# Antibody Fv design against a DUF1902 domain-containing protein

The target is a DUF1902 domain-containing protein from Pseudomonadota.

Target sequence: MNPVIVVKAAFDAEAGVWIIESSDVHGLRIEAPTLEALVERIPVAIQDLLGTDLSDDALIDTPIEVIAHAGTRVRLSLAA

Starting Fv, numbered sequentially along each chain: VH: QVQLQESGPGLVAPSQSLSITCTVSGFSLTNSIVNWVRQPPGKGLEWLGMIDDDGDTAYNSALKSRLSISKDNSKSQVFLKMNSLHTDDTARYYCARQLQTSLAYWGQGTTLTVSS VL: DIVLTQSPASLSASVGETVTITCRASGNIGIRLAWYQQKQGKSPQLLVYYNDFLGDGVPSRFSGSGSGTQYSLKINSLQPDDFGSYYCQHYDNNVFTFGGGTKLEIK

A model of the two together, with the target as the first chain:
Amino acid sequence: MNPVIVVKAAFDAEAGVWIIESSDVHGLRIEAPTLEALVERIPVAIQDLLGTDLSDDALIDTPIEVIAHAGTRVRLSLAA
Amino acid sequence: QVQLQESGPGLVAPSQSLSITCTVSGFSLTNSIVNWVRQPPGKGLEWLGMIDDDGDTAYNSALKSRLSISKDNSKSQVFLKMNSLHTDDTARYYCARQLQTSLAYWGQGTTLTVSS
Amino acid sequence: DIVLTQSPASLSASVGETVTITCRASGNIGIRLAWYQQKQGKSPQLLVYYNDFLGDGVPSRFSGSGSGTQYSLKINSLQPDDFGSYYCQHYDNNVFTFGGGTKLEIK
């Protein structure tokens, strides 16, 4: 199995924040005004959701991959 | 922009019932958790209860017999109902949106006075 | 049920001072401790969540710390806008608990 936790983020234009679109860890429902702030918040929220005992000396350094995308539109003149 | 706005009757007589509405915008109630908190004049914050995205509720155990929280997802409204009011229920009532384990967005609150 | 005890209940301080407000829990609450600021006549606002993470737009002169049953909010270099009430909060199993509050007044 892949040891990497994958989290997908998207910008919610109505709310004006980045949100969690999907996550390998169930129940992740954080948001932030910037993608940088969202990424900062993800590790502690995952630790909380999984009940991680931070005093445990057997903890494994676990990578998290955050995938985000943004789209925009422009109006152009097109010639046939 | 996430916004919550409470509206209620303002003044209610003892022994009657309270109904307060929280109208939300900028997020959907189908994937959000909303809590109710009150604050008597000059006093601290008291959690009343919550309703989650599936419509399940939890209540402050001291007030549970008198409280009911419901919502209408299509109208973006959450409702707080409280029966058998007495003067100790005089307070400012807030709705708040929960993120993980904290209350990140609050309404401005609405004041309820219980008086004859 | 967890009980949160804040101290002091009230505090007078001058602009530029550093103050510390404490929150003691009746049992171990881990990282699920938040702090709120309430200015007079306004709604509460989230300052700190998960014990030591700052809420959106909160200045870095605020900081949370603690573990187990003892938690603190520190405010460095008090500004005029910092006076008001402060509440700690715990969450577990769909239940929220607030401390009794600390009123911070200008000296």
């Amino acid at each position: 199995m892949n040891p990497v936790i994958v989290v997908k983020a998207a910008f919610d234009a109505e709310a004006g924040v980045w949100i969690i679109e999907s996550s390998d860890v169930h129940g992740l429902r954080i948001e932030a005004p910037t993608l940088e702030a969202l990424v900062e918040r993800i590790p502690v929220a995952i630790q909380d959701l999984l009940g991680t005992d931070l005093s445990d000396d057997a903890l494994i350094d676990t990578p998290i991959e955050v995938i985000a995308h943004a789209g925009t539109r422009v109006r152009l003149s097109l010639a046939a | 922009q996430v916004q919550l706005q409470e509206s209620g009757p303002g003044l209610v007589a003892p022994s009657q019932s309270l109904s307060i509405t929280c109208t939300v915008s900028g997020f959907s109630l189908t994937n959000s958790i909303v809590n109710w908190v009150r604050q008597p004049p000059g006093k601290g914050l008291e959690w009343l209860g919550m309703i989650d995205d599936d419509g399940d509720t939890a209540y402050n155990s001291a007030l549970k017999s008198r409280l009911s929280i419901s919502k209408d997802n299509s109208k973006s409204q959450v409702f707080l109902k409280m029966n058998s009011l007495h003067t100790d229920d005089t307070a400012r009532y807030y709705c708040a949106r929960q993120l993980q384990t904290s209350l990140a967005y609050w309404g401005q609150g609405t004041t309820l006075t219980v008086s004859s | 049920d967890i009980v949160l005890t804040q101290s002091p209940a009230s505090l007078s301080a001058s602009v530029g001072e550093t103050v510390t407000i404490t929150c003691r829990a009746s049992g171990n609450i881990g990282i699920r401790l938040a702090w709120y600021q309430q200015k007079q006549g306004k709604s509460p606002q989230l300052l700190v969540y998960y014990n030591d993470f700052l809420g959106d737009g909160v200045p870095s002169r605020f900081s949370g710390s603690g573990s187990g049953t003892q938690y603190s909010l520190k405010i460095n270099s008090l500004q005029p806008d910092d006076f008001g009430s402060y509440y700690c909060q715990h969450y577990d199993n769909n239940v929220f608990t607030f401390g009794g509050g600390t009123k911070l007044e200008i000296k």

All structures and binding outcomes described here are computational predictions, not measurements.

Trial 1. Heavy-chain N31D/L99Y ranks far lower than the starting design, which remains the reference. In the reference, heavy-chain N31 in CDR-H1 only grazes target R29, while L99 in CDR-H3 packs against target E31. The variant cannot be placed on the target with confidence. Tyrosine may be too bulky for position 99, but the charge added at position 31 could also be responsible.

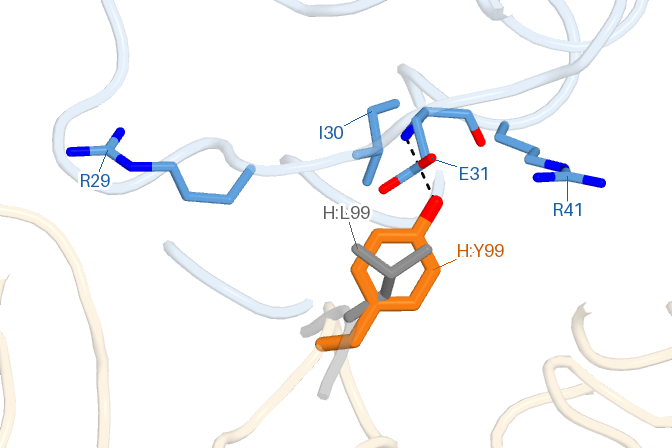
Heavy-chain L99Y near target R29, I30, E31 and R41, with the old side chain gray, the new one orange and target residues blue. Each close-up shows one of several predicted models, with close polar atoms joined by dashes; the description keeps to bonds found in a majority of the models.

Trial 2. With heavy-chain S32A/L99V, predicted affinity increases. Heavy-chain S32 in CDR-H1 has no steady target contact, and alanine there lightly touches target R29. The change from leucine to valine shifts the packing of position 99 from target E31 to I30, a more natural partner for a hydrophobic side chain. Elsewhere, heavy-chain V2 gains packing on target A15, and Q100 gains a hydrogen bond to the target I30 backbone. CDR-H3 may sit more snugly, though neither replacement can be credited alone. Both enter the reference.

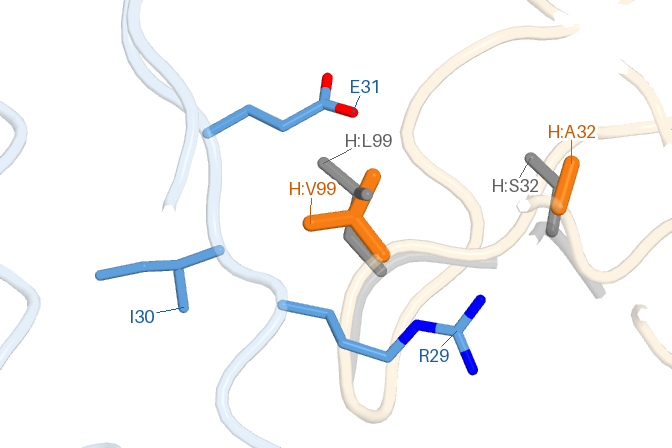
Heavy-chain S32A/L99V with target R29, I30 and E31.

Trial 3. Heavy-chain G26I/R97D makes the modelled interaction much weaker. In the reference, heavy-chain G26 in CDR-H1 brushes target E14 and A15, and R97 in CDR-H3 forms a salt bridge with target E31. No reliable pose emerges for the variant. Turning that attraction into a meeting of negative charges is the likelier cause, although a branched side chain in place of glycine could also strain CDR-H1.

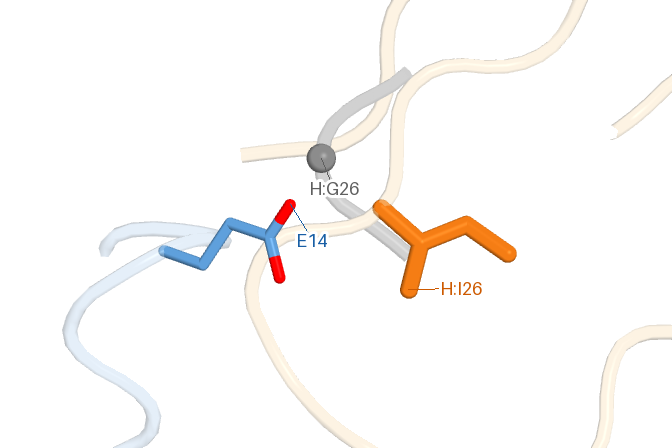
Heavy-chain G26I near target E14, with the variant laid onto the reference pose.

Trial 4. Predicted affinity is far lower for heavy-chain V99L/Q100D, and the reference stands. Heavy-chain V99 packs on target I30. Its neighbour Q100 hydrogen-bonds to the backbone of target G27, R29 and I30 and packs against R29 and I30. The variant's placement is uncertain. Since the starting design accommodates leucine at 99, suspicion falls on the aspartate, which is shorter than glutamine and has no side-chain NH group to donate to a backbone carbonyl.

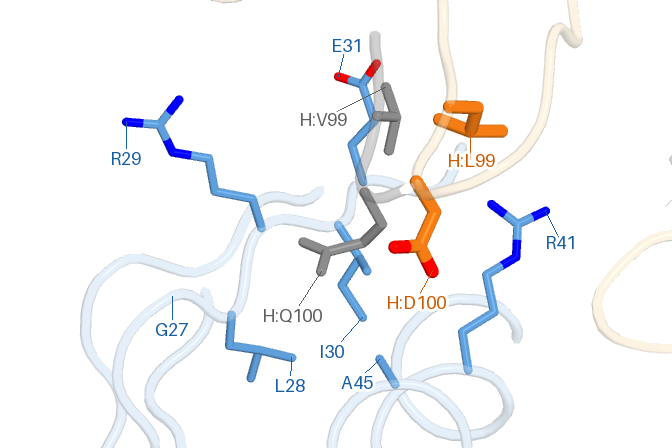
Heavy-chain V99L/Q100D beside target G27 to E31, R41 and A45.

Trial 5. Heavy-chain N31L with light-chain F53V ranks far below the reference. Heavy-chain N31 makes only marginal contact with target R29, whereas light-chain F53 in CDR-L2 packs on V44 in a target helix. The model finds no dependable binding position for the variant. Valine may be too small to cover V44 as the ring does. However, both variants that replace heavy-chain N31 fare badly, so that residue may matter more than its contact suggests.

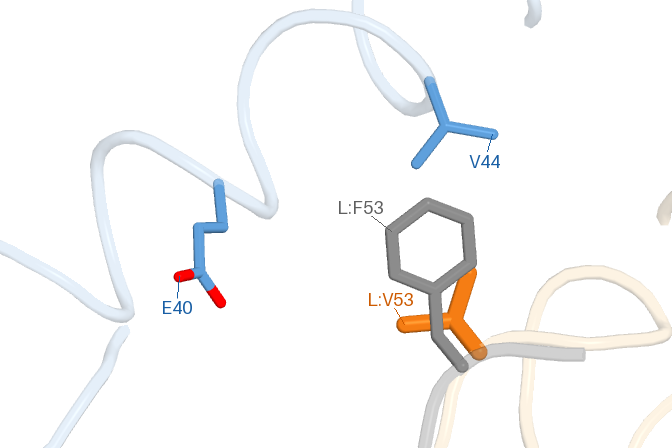
Light-chain F53V near target E40 and V44.

Trial 6. Heavy-chain G26N leaves predicted affinity about the same. Where glycine just touches target E14 and A15, asparagine packs against E14. Position 26 therefore has room for a modest polar side chain, but this contact with a target loop appears to add little. The reference keeps glycine.

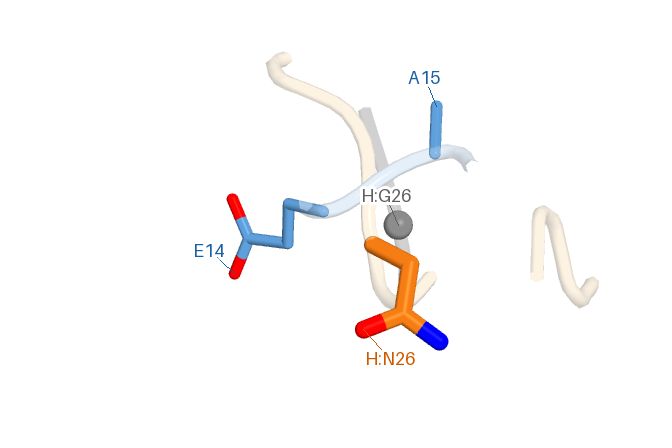
Heavy-chain G26N with target E14 and A15.

Trial 7. On replacement of a single residue, light-chain R32I, predicted affinity decreases sharply. In the reference, this CDR-L1 arginine packs against target D48 and forms a salt bridge with it. With isoleucine, the complex has no well-defined pose. The loss belongs to this position alone, probably because a short hydrophobic side chain can neither match arginine's reach nor pair with the carboxylate.

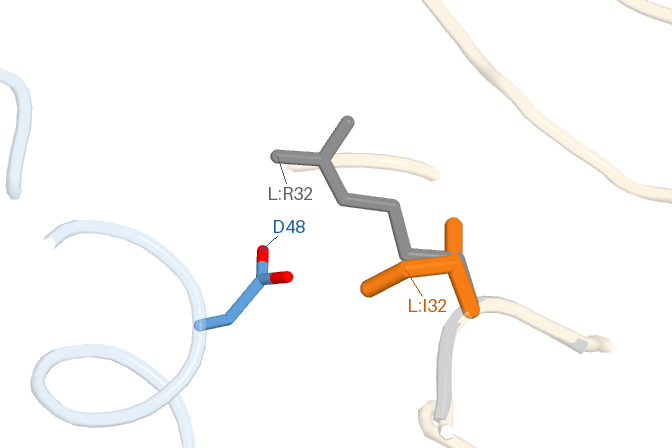
Light-chain R32I near target D48, with the variant laid onto the reference pose.

Trial 8. The modelled interaction gets much weaker with heavy-chain V99S and light-chain I31K. In the reference, heavy-chain V99 packs on target I30, and light-chain I31 in CDR-L1 packs on target D48. The variant does not dock reliably. Serine gives up hydrophobic surface, and lysine, although complementary in charge to D48, may pack poorly or be repelled by the adjacent light-chain R32. The two effects cannot be separated.

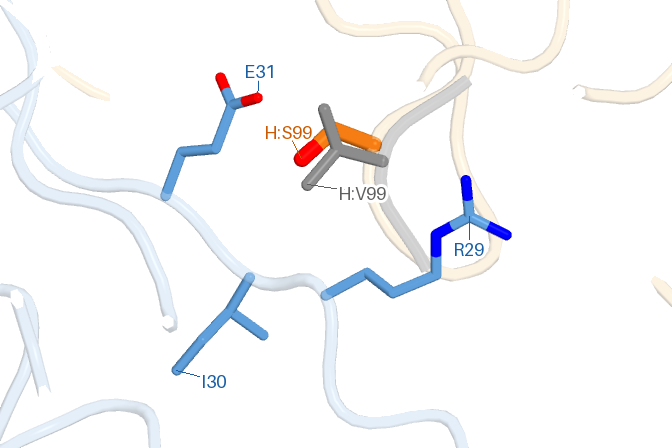
Heavy-chain V99S near target R29, I30 and E31, with the variant laid onto the reference pose.

Trial 9. Heavy-chain D53E/A104N ranks higher and becomes the reference. Position 53 in CDR-H2 forms a salt bridge with target R29 as either aspartate or glutamate. Position 104 in CDR-H3 has no steady target contact before or after. The contacts thus do not explain the gain. The longer glutamate might reach R29 more comfortably, or asparagine might help shape CDR-H3.

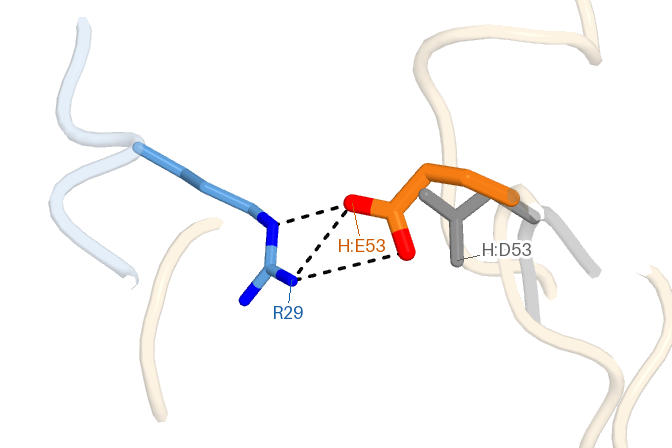
Heavy-chain D53E with target R29.

Trial 10. Heavy-chain V99L/Q100D, applied to the updated reference, again gives a far lower predicted affinity. Heavy-chain V99 now packs on both target I30 and E31, and Q100 retains its packing and its hydrogen bonds to the target backbone. As in trial 4, the variant has no trustworthy pose. The replacements adopted in between do not compensate, which fits an important role for the glutamine amide.

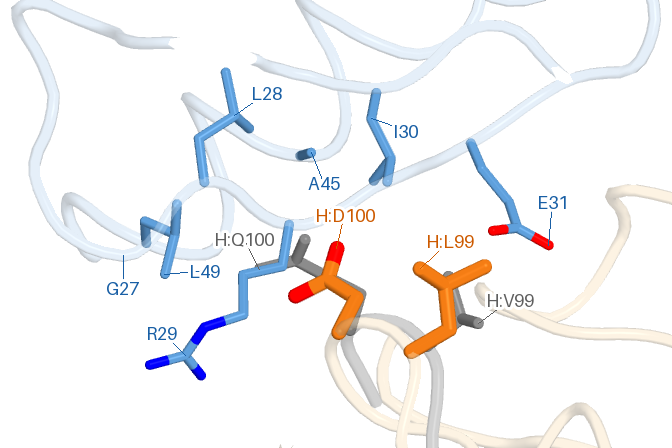
Heavy-chain V99L/Q100D beside target G27 to E31, A45 and L49.

Trial 11. For heavy-chain E53L/R97H, predicted affinity decreases greatly. The reference pairs heavy-chain E53 with target R29 and heavy-chain R97 with target E31, and the variant cannot be positioned with any certainty. Leucine has no charge, and histidine is shorter than arginine and mostly neutral. Losing the salt bridges to this target loop is a plausible cause, though the share of each is unknown.

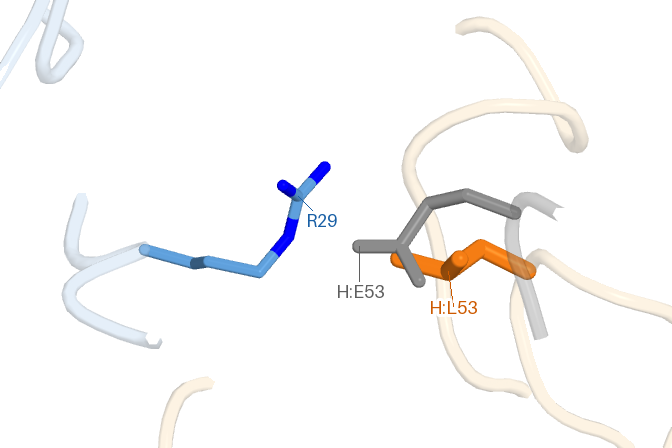
Heavy-chain E53L near target R29.

Trial 12. Combining heavy-chain Q100N with light-chain R32H ranks far lower. In the reference, these positions hold the target backbone around R29 and the side chain of target D48, respectively. The variant's binding mode is unresolved. Asparagine keeps the amide but has less reach, while histidine is a poor salt-bridge partner. Trial 7 shows that replacing light-chain R32 can cause such a loss by itself, so this result says little about asparagine at 100.

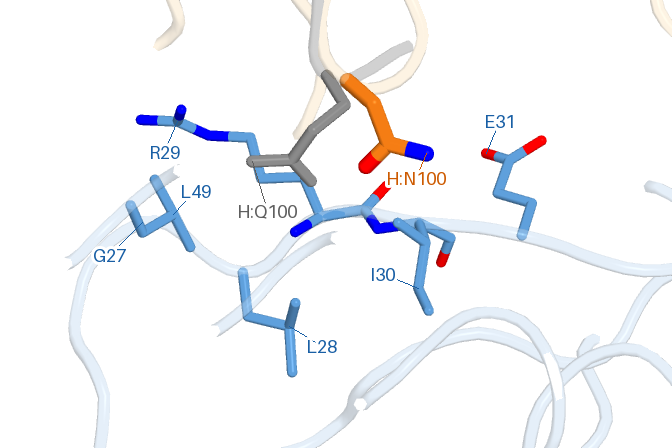
Heavy-chain Q100N beside target G27 to E31 and L49, with the variant laid onto the reference pose.

Trial 13. Heavy-chain Y105H with light-chain Y50W makes the modelled interaction weaker. Heavy-chain Y105 in CDR-H3 hydrogen-bonds to target E31, which histidine hardly reaches. Light-chain Y50 in CDR-L2 packs on target V44, A45 and D48 and hydrogen-bonds to D48. Tryptophan keeps V44 and A45 and adds target I30 and R41, but loses D48. The broader packing apparently does not make up for the lost tyrosine hydrogen bonds to acidic residues.

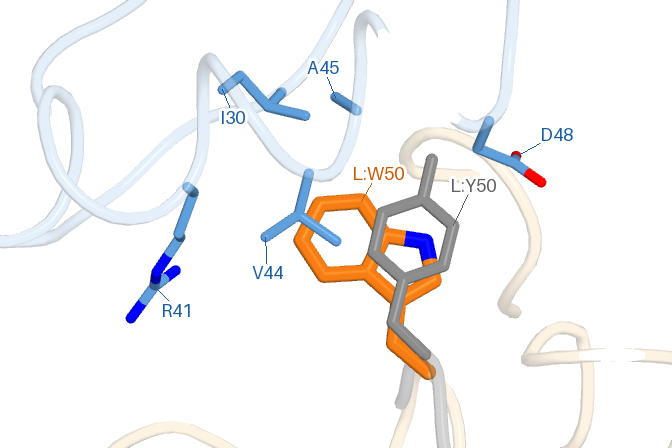
Light-chain Y50W with target I30, R41, V44, A45 and D48.

Trial 14. Predicted affinity is lower with heavy-chain Q100M and light-chain D56W. Methionine packs on target L28, R29, I30 and L49 but lacks the glutamine's hydrogen bonds to the backbone. Light-chain D56 in CDR-L2 packs on target P33 and forms a salt bridge with target R41. Tryptophan packs on target A32, P33 and A37, without the salt bridge. Light-chain F53 also gains contact with R41. Both replacements trade polar interactions for packing, and together the trade seems unfavorable.

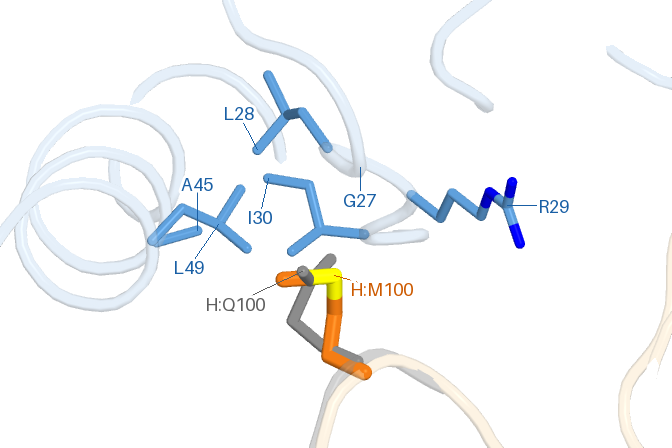
Heavy-chain Q100M with target G27 to I30, A45 and L49.

Trial 15. Heavy-chain G26D with light-chain Y50E ranks much lower than the reference. The Fv adopts a different pose, in which heavy-chain D26 only skims target E14. Light-chain E50 leaves the tyrosine's site on target V44, A45 and D48. It instead packs on target I30 and E31, hydrogen-bonds to the E31 backbone and makes a backbone hydrogen bond to target R41, with its charge close to that of E31. Repulsion from D48 and loss of the ring may drive the shift, though the aspartate near E14 could contribute.

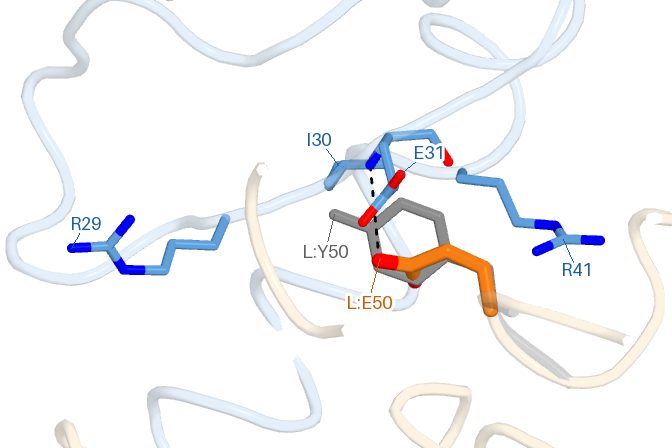
Light-chain Y50E near target R29, I30, E31 and R41, with the reference binder laid onto the new pose.

Trial 16. Light-chain Y49F increases predicted affinity and is carried forward. This framework tyrosine, just before CDR-L2, both packs on and hydrogen-bonds to target R41. Phenylalanine keeps the packing without the hydrogen bond, and light-chain F53 now packs on R41 as well. The hydroxyl is evidently dispensable in the model. Its removal may let the arginine settle against both rings while still pairing with light-chain D56.

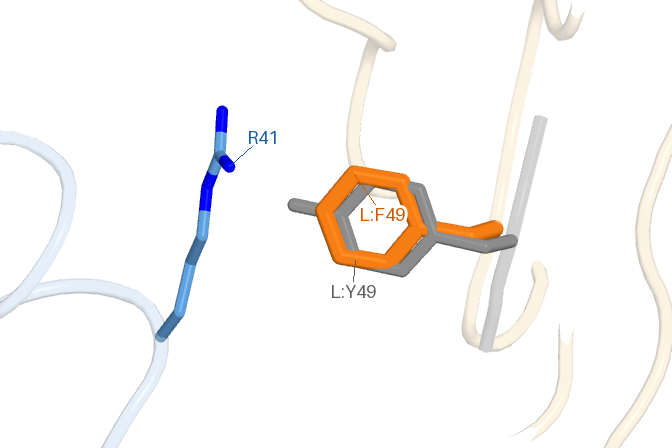
Light-chain Y49F with target R41.

Trial 17. With heavy-chain G26L and light-chain D56L, the modelled interaction gets weaker, so the reference is unchanged. Heavy-chain L26 makes only slight contact with target E14. Light-chain L56 packs on target V17 and P33 but cannot form the salt bridge to R41, although light-chain L54 gains a backbone hydrogen bond to that residue. Heavy-chain Q1 loses its backbone hydrogen bond to target E14, heavy-chain V2 loses target A15, and light-chain Y50 loses target V44. As in trial 14, the missing acid at 56 is a plausible cause, but leucine at 26 may also displace the heavy-chain N-terminus.

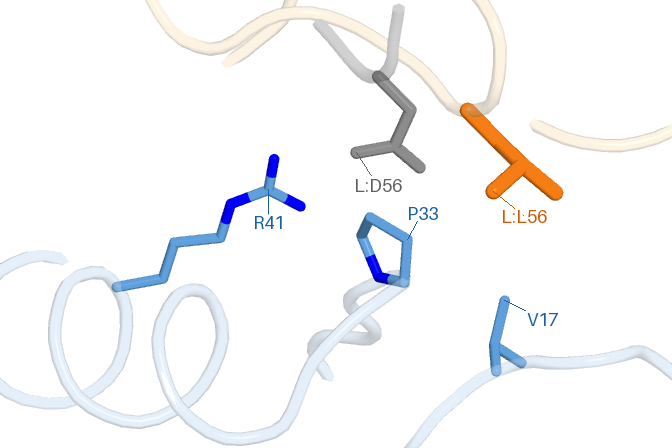
Light-chain D56L with target V17, P33 and R41.

The best design overall is that of trial 16, carrying heavy-chain S32A/D53E/L99V/A104N and light-chain Y49F. It ranks far higher than the starting design, and its interface is predicted with confidence.

Final Fv: VH: QVQLQESGPGLVAPSQSLSITCTVSGFSLTNAIVNWVRQPPGKGLEWLGMIDEDGDTAYNSALKSRLSISKDNSKSQVFLKMNSLHTDDTARYYCARQVQTSLNYWGQGTTLTVSS VL: DIVLTQSPASLSASVGETVTITCRASGNIGIRLAWYQQKQGKSPQLLVFYNDFLGDGVPSRFSGSGSGTQYSLKINSLQPDDFGSYYCQHYDNNVFTFGGGTKLEIK

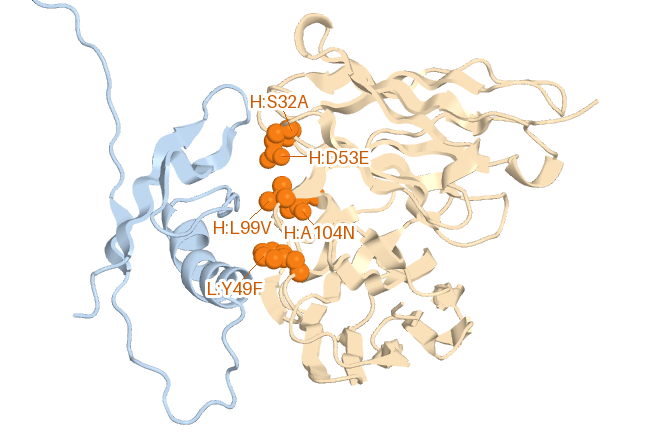
The final complex, with the target pale blue, the binder pale orange and side chains that differ from the start as orange spheres.

The predictions favor a binder that answers the target's charges. An acid at heavy-chain 53 meets target R29, heavy-chain R97 meets target E31, light-chain R32 meets target D48, and light-chain D56 meets target R41. The evidence is most direct for light-chain R32, as the others change only alongside another replacement.

Along the target loop from G27 to E31, the models prefer a compact hydrophobic residue at heavy-chain 99, glutamine at 100 to bond with the backbone, and tyrosine at 105 to bond with E31. On the target helix from R41 to D48, they favor aromatic rings from the light chain: phenylalanine at 49 and 53, and tyrosine at 50, where it can hydrogen-bond to D48 beside the packing of light-chain I31. Heavy-chain Q1 and V2 hold the edge at target E14 and A15, where none of the side chains tried at heavy-chain 26 brings a gain.

The predictions argue against placing acids opposite target E31 or D48, shortening the side chains that reach these polar partners, and giving up salt bridges or the hydrogen bonds of heavy-chain Q100 and light-chain Y50 for extra hydrophobic contact. Every predicted gain comes from modest replacements that keep the salt bridges in place.